# Mutational analysis of a minibinder against an ASCH domain-containing protein

The target was an ASCH domain-containing protein from Bacteroidota.

Target sequence: MGKIQSSIKQLWNAFINDHPEYRDKNIPPSFYFCDNEKDANTCAHLVLKRIKQATATSLWWFETHKESLPEINDLNIVTDWDGNAVAVIKTTQIDLVLFNQVTLEFAKIEGEGDGSLAYWKKVHRAFYTREMQNSPDSFDEEMLIVCEQFITLYP

Starting binder sequence: ETGEQRRRRFERGRAQRLYALLAGAVSTVRAIEDALPDSDGDRKRRLEKAMALAERFMARLAVKIEELA

Predicted structure:
């Protein structure tokens, strides 16, 4: 078992010791946010501090990569860029929203930067543009976003 | 409450949450449909693409809901 997989198992075992109602569940999927080390580590830290409580994934990503759709009550393990386990989160809300209709309230819940909608849109335009750069598709203000909210359960 | 009763309550709740998400997606598609008559060129193509993706998302949700029946 590698150091990274050991980190995930250790966090999960500590979690179910504190939360025995989950002891019969399999270790959930793990992931890091964003597409670079600095942002992934910043986002993981914000999740740990309960400042980041949402994420916004383009519907394009789910359909292009055939990723499993999120569901309320899904558990996930957030890692840093290197795969070290940081937090257990639980999905509490999911909405399908046009990019240009994302709200200030959602931007505040996502908790990145200064929490403003302007900052949120700037960062996400850049992110979705990079995400699509090697595809026939491109960012668009009316593209669909899967907006997920979550709570940090552990530590 | 027994473990079996808890599972049944959880499963009914899951179906209800999936239906709510599906209803939201339908609402979003209707908003796109309402915008289409006033759109042209590149905007129309982008809205049609967004609608197609939303319809695939809804189809995937419908499959999940059927699996609970």
């Amino acid at each position: 078992m590698g150091k990274i997989q050991s980190s995930i198992k250790q966090l999960w075992n500590a979690f179910i010791n504190d939360h025995p109602e989950y002891r019969d569940k399999n270790i959930p999927p793990s992931f890091y946010f964003c597409d670079n080390e600095k942002d992934a580590n910043t986002c993981a830290h914000l999740v740990l501090k309960r400042i980041k409580q949402a994420t916004a994934t383009s519907l394009w990503w789910f359909e292009t990569h055939k990723e499993s759709l999120p569901e309320i009550n899904d558990l996930n393990i957030v890692t840093d860029w290197d795969g070290n386990a940081v937090a257990v989160i639980k999905t509490t809300q999911i909405d399908l929203v046009l990019f240009n209709q994302v709200t200030l309230e959602f931007a505040k819940i996502e908790g990145e930067g200064d929490g403003s909608l302007a900052y949120w849109k700037k960062v996400h335009r850049a992110f979705y543009t990079r995400e699509m750069q090697n595809s026939p598709d491109s960012f668009d203000e009316e593209m669909l976003i899967v907006c997920e909210q979550f709570i940090t359960l552990y530590p | 409450e027994t473990g079996e009763q808890r599972r049944r309550r959880f499963e009914r709740g899951r179906a209800q949450r999936l239906y709510a998400l599906l209803a939201g997606a339908v609402s979003t598609v209707r908003a796109i449909e309402d915008a289409l008559p006033d759109s042209d060129g590149d905007r129309k193509r982008r809205l049609e693409k967004a609608m197609a993706l939303a319809e695939r998302f809804m189809a995937r949700l419908a499959v999940k809901i059927e699996e609970l029946a």

All structures and effects reported here were computed, not measured.

## 1. R60E

Applied to the starting design, R60E was predicted to disfavor binding. Arg60, on binder helix 2, had formed a salt bridge with target Glu63, hydrogen-bonded to the backbone of Glu67 and rested against Leu69. Glutamate kept only the Leu69 contact, and binder Leu18, Leu61 and Lys64 also lost packing. The charge reversal probably replaced attraction to this acidic patch with repulsion. The starting design remained the running best.

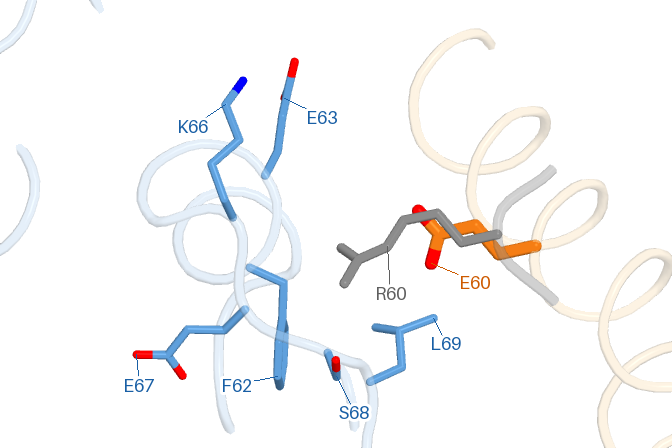
R60E near target Glu63, Glu67 and Leu69, with the old side chain in gray, the new one in orange and target residues in blue. Each close-up shows one of several predicted models, with close polar atoms joined by dashes; some don't hold up in repeat predictions, and the text doesn't count them.

## 2. R43A, L47D and A50M

When placed in the running best, R43A, L47D and A50M appeared highly unfavorable to predicted binding. On binder helix 2, Arg43 had paired with target Glu142, Leu47 had lain against the same glutamate, and Ala50 had touched target Leu144. The candidate could not be positioned reliably, so its new contacts were unknown. Removing a positive charge and adding a negative one near Glu142 may have caused repulsion, and methionine may have crowded Leu144, but these effects were not separated. None of the mutations was kept.

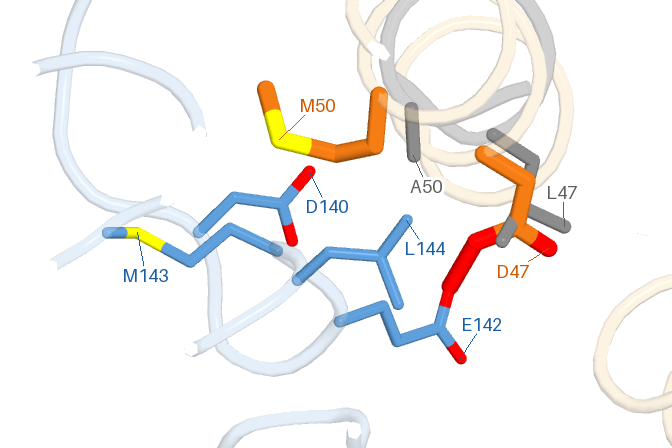
A50M and L47D beside target Asp140, Glu142, Met143 and Leu144.

## 3. R43H

The candidate carrying R43H underperformed the running best in predicted binding. Histidine still reached target Glu142, through packing and a hydrogen bond in place of the salt bridge, while binder Arg46 gained a salt bridge to that glutamate. Histidine is mostly uncharged at neutral pH, so the result suggested that this acidic loop preferred a full positive charge at binder position 43. Arg43 was retained.

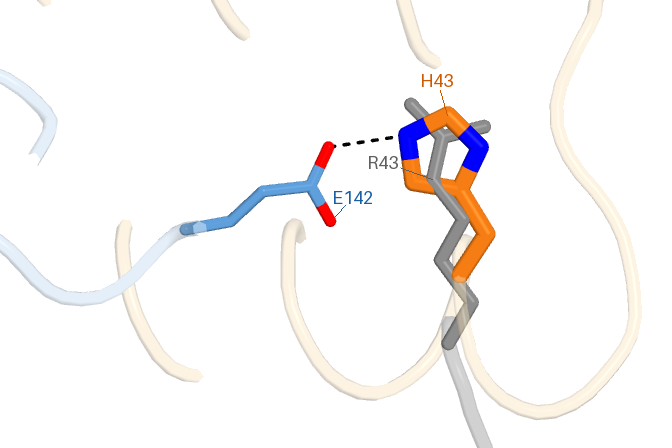
R43H next to target Glu142.

## 4. F57H

Introduced into the running best, F57H was predicted to disfavor binding strongly. Phe57, on binder helix 2, had sat against a hydrophobic patch formed by target Leu59, Leu69 and Leu96. With histidine there, no dependable model of the complex emerged. The smaller, more polar ring was probably a poor partner for these leucines, whose side chains offer no hydrogen bonds to offset its removal from water. The mutation was discarded.

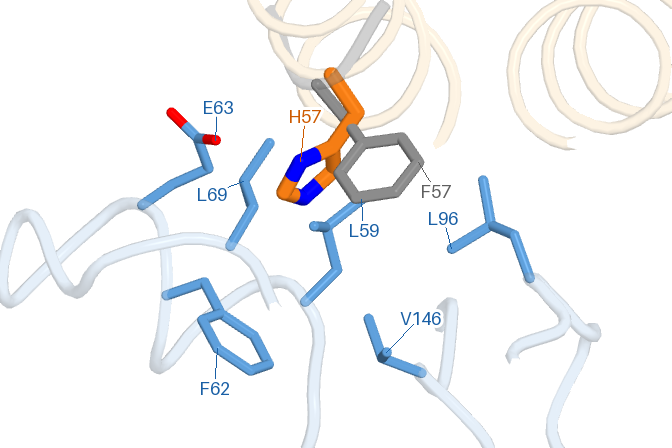
F57H laid onto the earlier design's pose, among target residues including Leu59, Leu69 and Leu96.

## 5. L53M

In the predictions, L53M seemed favorable to binding when placed in the running best. Leu53, on binder helix 2, had contacted Leu59 and Glu63 of a target helix. Methionine preserved both contacts and also reached Trp60, plausibly because its longer, flexible chain and polarizable sulfur suit an aromatic neighbor. The gain came even though binder Arg60 lost its salt bridge to target Glu63, and binder Leu61 and Lys64 lost contact with target Leu69. This candidate became the running best.

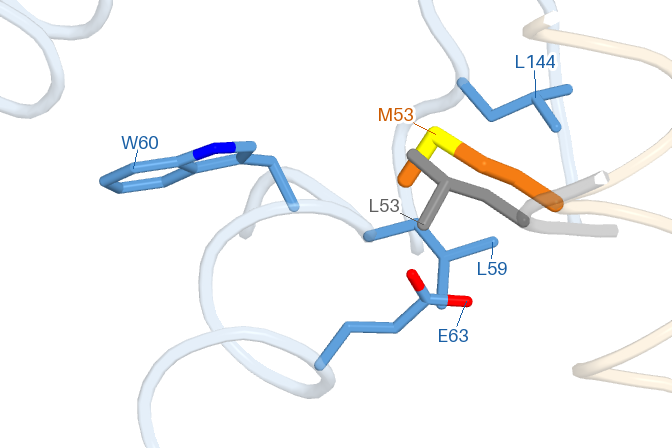
L53M with target Leu59, Trp60, Glu63 and Leu144.

## 6. A35R

The binder carrying A35R outperformed the running best in modelled binding. Ala35, on binder helix 1, had made no consistent contact with the target. Arginine extended to target Leu98 and Glu142, forming a salt bridge with the latter and a hydrogen bond with Asn100. Its length apparently spanned a gap that alanine could not, bringing another positive charge to the acidic loop. A35R was carried forward alongside L53M.

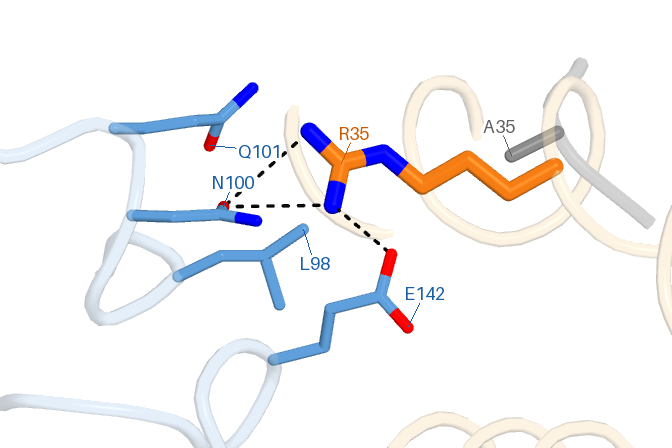
A35R with target Leu98, Asn100, Gln101 and Glu142.

## 7. R17Y, L21W and F57E

Applied together to the running best, R17Y, L21W and F57E were computed to disfavor binding strongly. On binder helix 1, Arg17 had packed against target Ile72, whereas tyrosine only grazed Ile72 and Thr92. Binder Trp21 kept the leucine's contact with target Ile94 and added Glu71. At binder position 57, glutamate lost target Leu59 and scarcely reached Leu69 and Leu96. Among other changes, target Glu71 exchanged its salt bridge with binder Arg14 for one with Arg60.

A charge on the leucine patch was a likely liability, consistent with F57H, although the helix 1 mutations may also have contributed. The running best was unchanged.

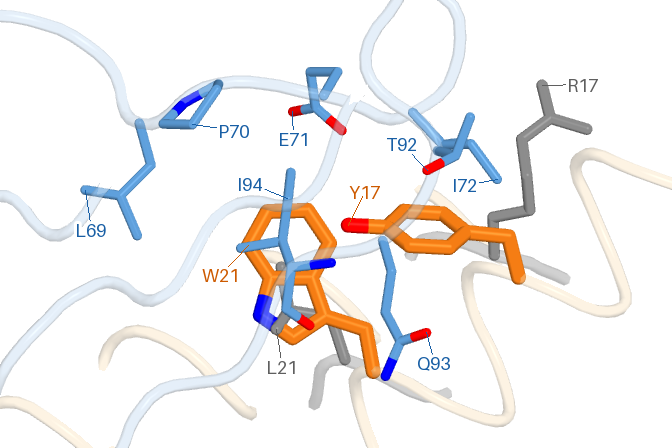
L21W and R17Y near target Glu71, Ile72, Thr92 and Ile94.

## 8. A31E

Placed in the running best, A31E seemed inconsequential for predicted binding. Ala31, on binder helix 1, had only brushed target Gln101. Glutamate made fuller contact with it but gained no hydrogen bond or salt bridge, and simple contact between these flexible polar side chains probably offered little. The mutation was not adopted.

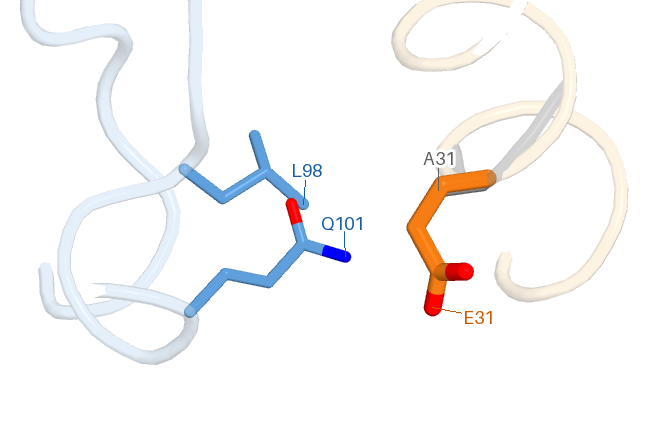
A31E beside target Leu98 and Gln101.

## 9. A50V

The candidate with A50V fell short of the running best in predicted binding. Valine touched target Leu144, as alanine had. However, binder Arg35 lost its contact with target Leu98 and its hydrogen bond to Asn100, and binder Arg46 no longer packed against target Asp140. The bulkier side chain may have acted as a wedge where helix 2 approached the target closely. Ala50 was retained.

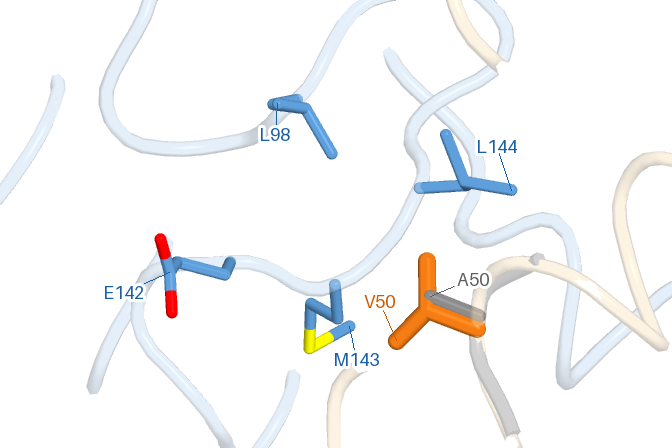
A50V with target Leu98, Glu142, Met143 and Leu144.

## 10. L21I, E33D and F57Y

Applied to the running best, the combination of L21I, E33D and F57Y was predicted to favor binding, and the binder shifted on the target. Binder Phe57 had contacted target Leu59, Leu69 and Leu96. Tyrosine instead lay against Phe62, Glu63 and Leu69 and hydrogen-bonded to the backbone of Glu67 and Leu69. On binder helix 1, Ile21 gave up the leucine's contact with target Ile94 and only skimmed Leu96, while position 33 had no stable partner before or after.

In the new arrangement, binder Arg14 gained a hydrogen bond to the backbone of target Leu69, packing with Glu71 and a salt bridge to Asp74. Binder Arg17, Leu18 and Thr28 lost their respective contacts with target Ile72, Glu71 and Leu96. Tyrosine plausibly helped by keeping a large ring while adding a hydroxyl to anchor the target loop, but its contribution was not isolated. All three mutations entered the running best.

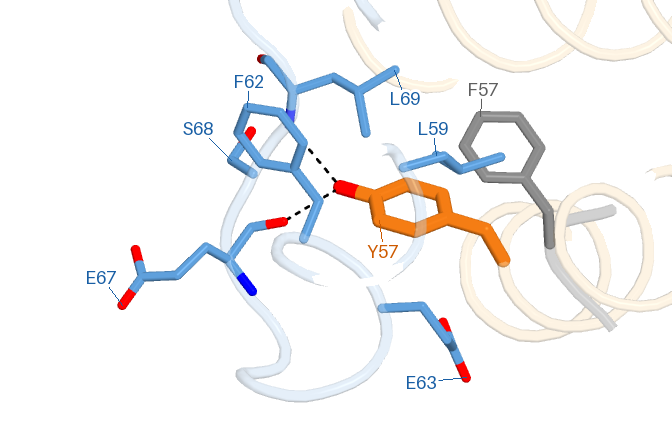
F57Y, with the old binder laid onto the new pose, near target Phe62, Glu63, Glu67 and Leu69.

## 11. L22K, I32V and R60H

When placed in the running best, L22K, I32V and R60H appeared very unfavorable to modelled binding. Leu22, on binder helix 1, had by now come to rest on target Leu59 and Leu69, whereas binder Ile32 made only marginal contact with target Leu98 and Gln101. Binder Arg60 was again paired with target Glu63, close to the like-charged Lys66.

The candidate yielded no reliable placement from which to read new contacts. Burying lysine against leucines and losing the arginine's salt bridge were both possible causes. The set was rejected.

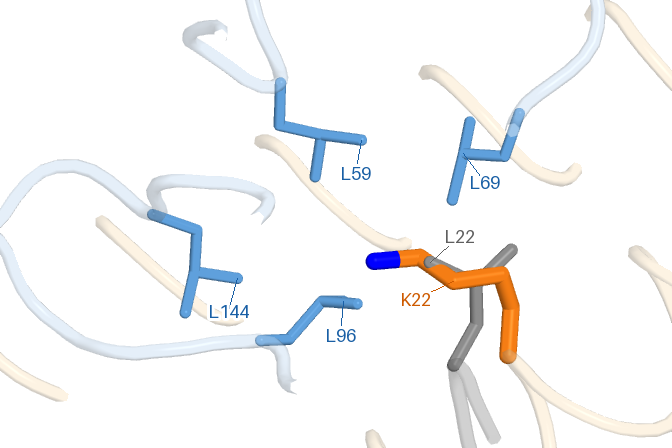
L22K with target Leu59, Leu69, Leu96 and Leu144.

## 12. Q5E

The binder carrying Q5E matched the running best in predicted binding. Neither glutamine nor glutamate at this position, near the start of binder helix 1, engaged the target consistently, so the added charge probably lay too far away to matter. Gln5 was kept.

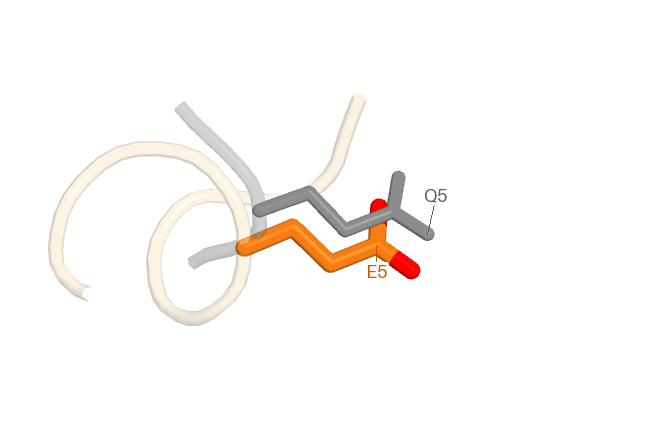
Q5E, with no target residue close enough to be drawn.

## 13. R17K, L47F and R60K

Added to the running best, R17K, L47F and R60K were predicted to disfavor binding substantially. Binder Arg17 had formed a salt bridge with target Glu71, whereas lysine lay against Ile72. Binder Leu47 had contacted target Leu98 and Glu142, and binder Arg60 had paired with target Glu63, but neither replacement held a lasting contact. Binder Arg14 also moved its backbone hydrogen bond from target Leu69 to Ile72, and binder Leu22 left target Leu59.

Lysine preserves charge but lacks arginine's reach and broad hydrogen-bonding group, and phenylalanine may have been too bulky for the leucine's site. Any of these could have disturbed the fit, and none was carried forward.

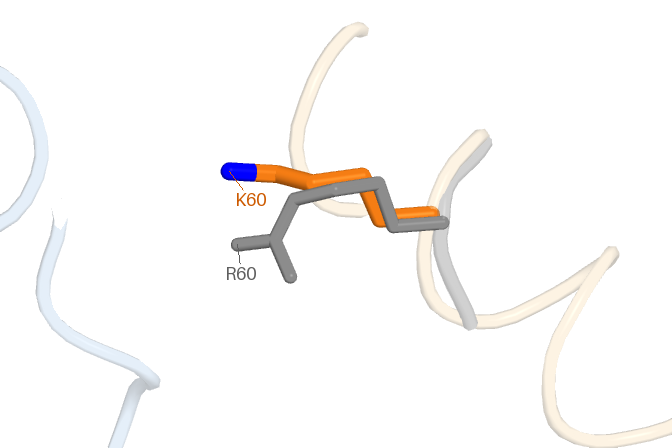
R60K, with the old binder laid onto the new pose and no target residue near enough to be drawn.

## 14. S27D

In the running best, S27D seemed to have no appreciable effect on computed binding. Ser27, on binder helix 1, had no regular partner on the target, and aspartate acquired none. The side chain presumably remained in solvent, where a charge is easily accommodated. The mutation was not retained.

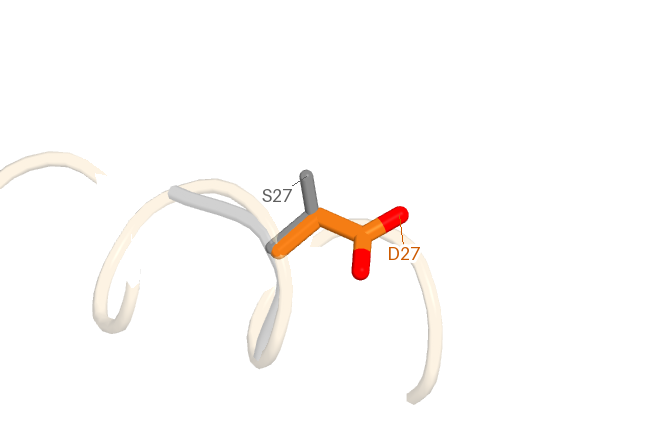
S27D, with no target residue within drawing distance.

## 15. M53T

The candidate bearing M53T was about level with the running best in predicted binding. Threonine kept the contacts with target Leu59 and Glu63 but lost Trp60, while binder Arg56 gained packing and a salt bridge with target Glu63. That pairing may have offset the loss, suggesting that reaching Trp60 was not essential in the shifted arrangement. Met53 stayed in the running best.

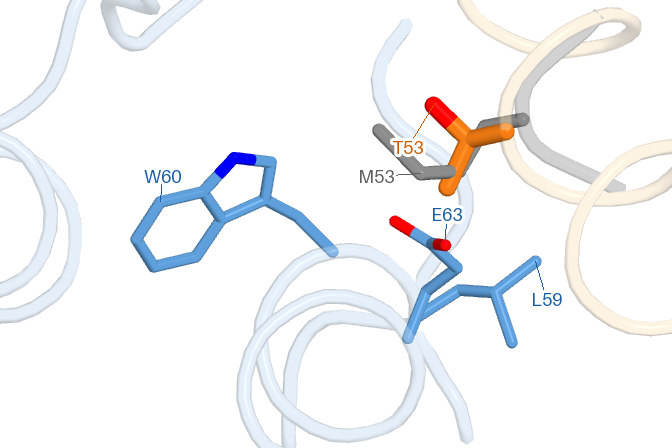
M53T beside target Leu59, Trp60 and Glu63.

## 16. A50M

Applied alone to the running best, A50M was predicted to disfavor binding. Methionine kept alanine's contact with target Leu144 and added Met143, and binder Arg46 and Lys49 gained salt bridges to target Asp140 and Asp137, respectively. However, binder Val29 and Leu47 both lost contact with target Leu98, and Arg46 no longer packed against target Glu142. As with valine, the larger residue seemed to loosen the surrounding fit. Ala50 was retained.

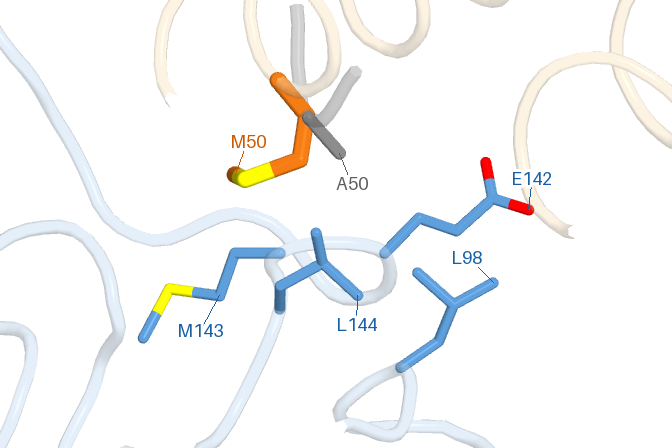
A50M with target Leu98, Glu142, Met143 and Leu144.

## Final design and target preferences

The best design was candidate 10, which carried L21I, E33D, A35R, L53M and F57Y. Its interface was modelled with confidence, and it was predicted to bind far better than the starting design.

Final binder sequence: ETGEQRRRRFERGRAQRLYAILAGAVSTVRAIDDRLPDSDGDRKRRLEKAMAMAERYMARLAVKIEELA

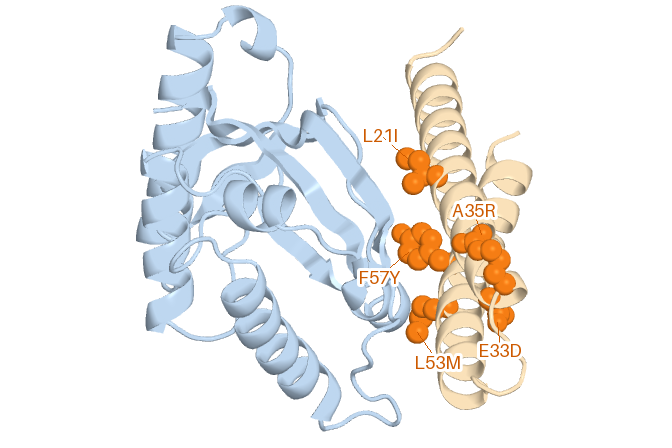
The whole final complex, with the target in pale blue, the binder in pale orange and side chains that differ from the start as orange spheres.

The predictions favored a hydrophobic center, with binder Leu18, Leu22, Ala25, Val29 and Leu47 covering target Leu59, Leu69, Leu96 and Leu98. Binder position 57 called for a large, mostly nonpolar ring, and tyrosine in the best design also hydrogen-bonded to the target backbone. Position 50 did best as alanine. At position 53, methionine improved on leucine, and threonine later served about equally well.

Around this center, the predictions favored arginines facing the target's acidic residues: binder Arg14 and Arg17 at Glu71, Arg43 at Glu142 and Arg60 at Glu63. Binder Arg35 helped when introduced, although it was not among the final design's steady contacts. Acidic residues at binder positions 5, 27 and 31 made little difference. The changes to avoid were added bulk at position 50, histidine at 57 and loss of positive charge at 43 or 60. Charged residues at 22, 47 or 57, phenylalanine at 47 and lysine at 17 or 60 were also suspect, but were tested only in combinations.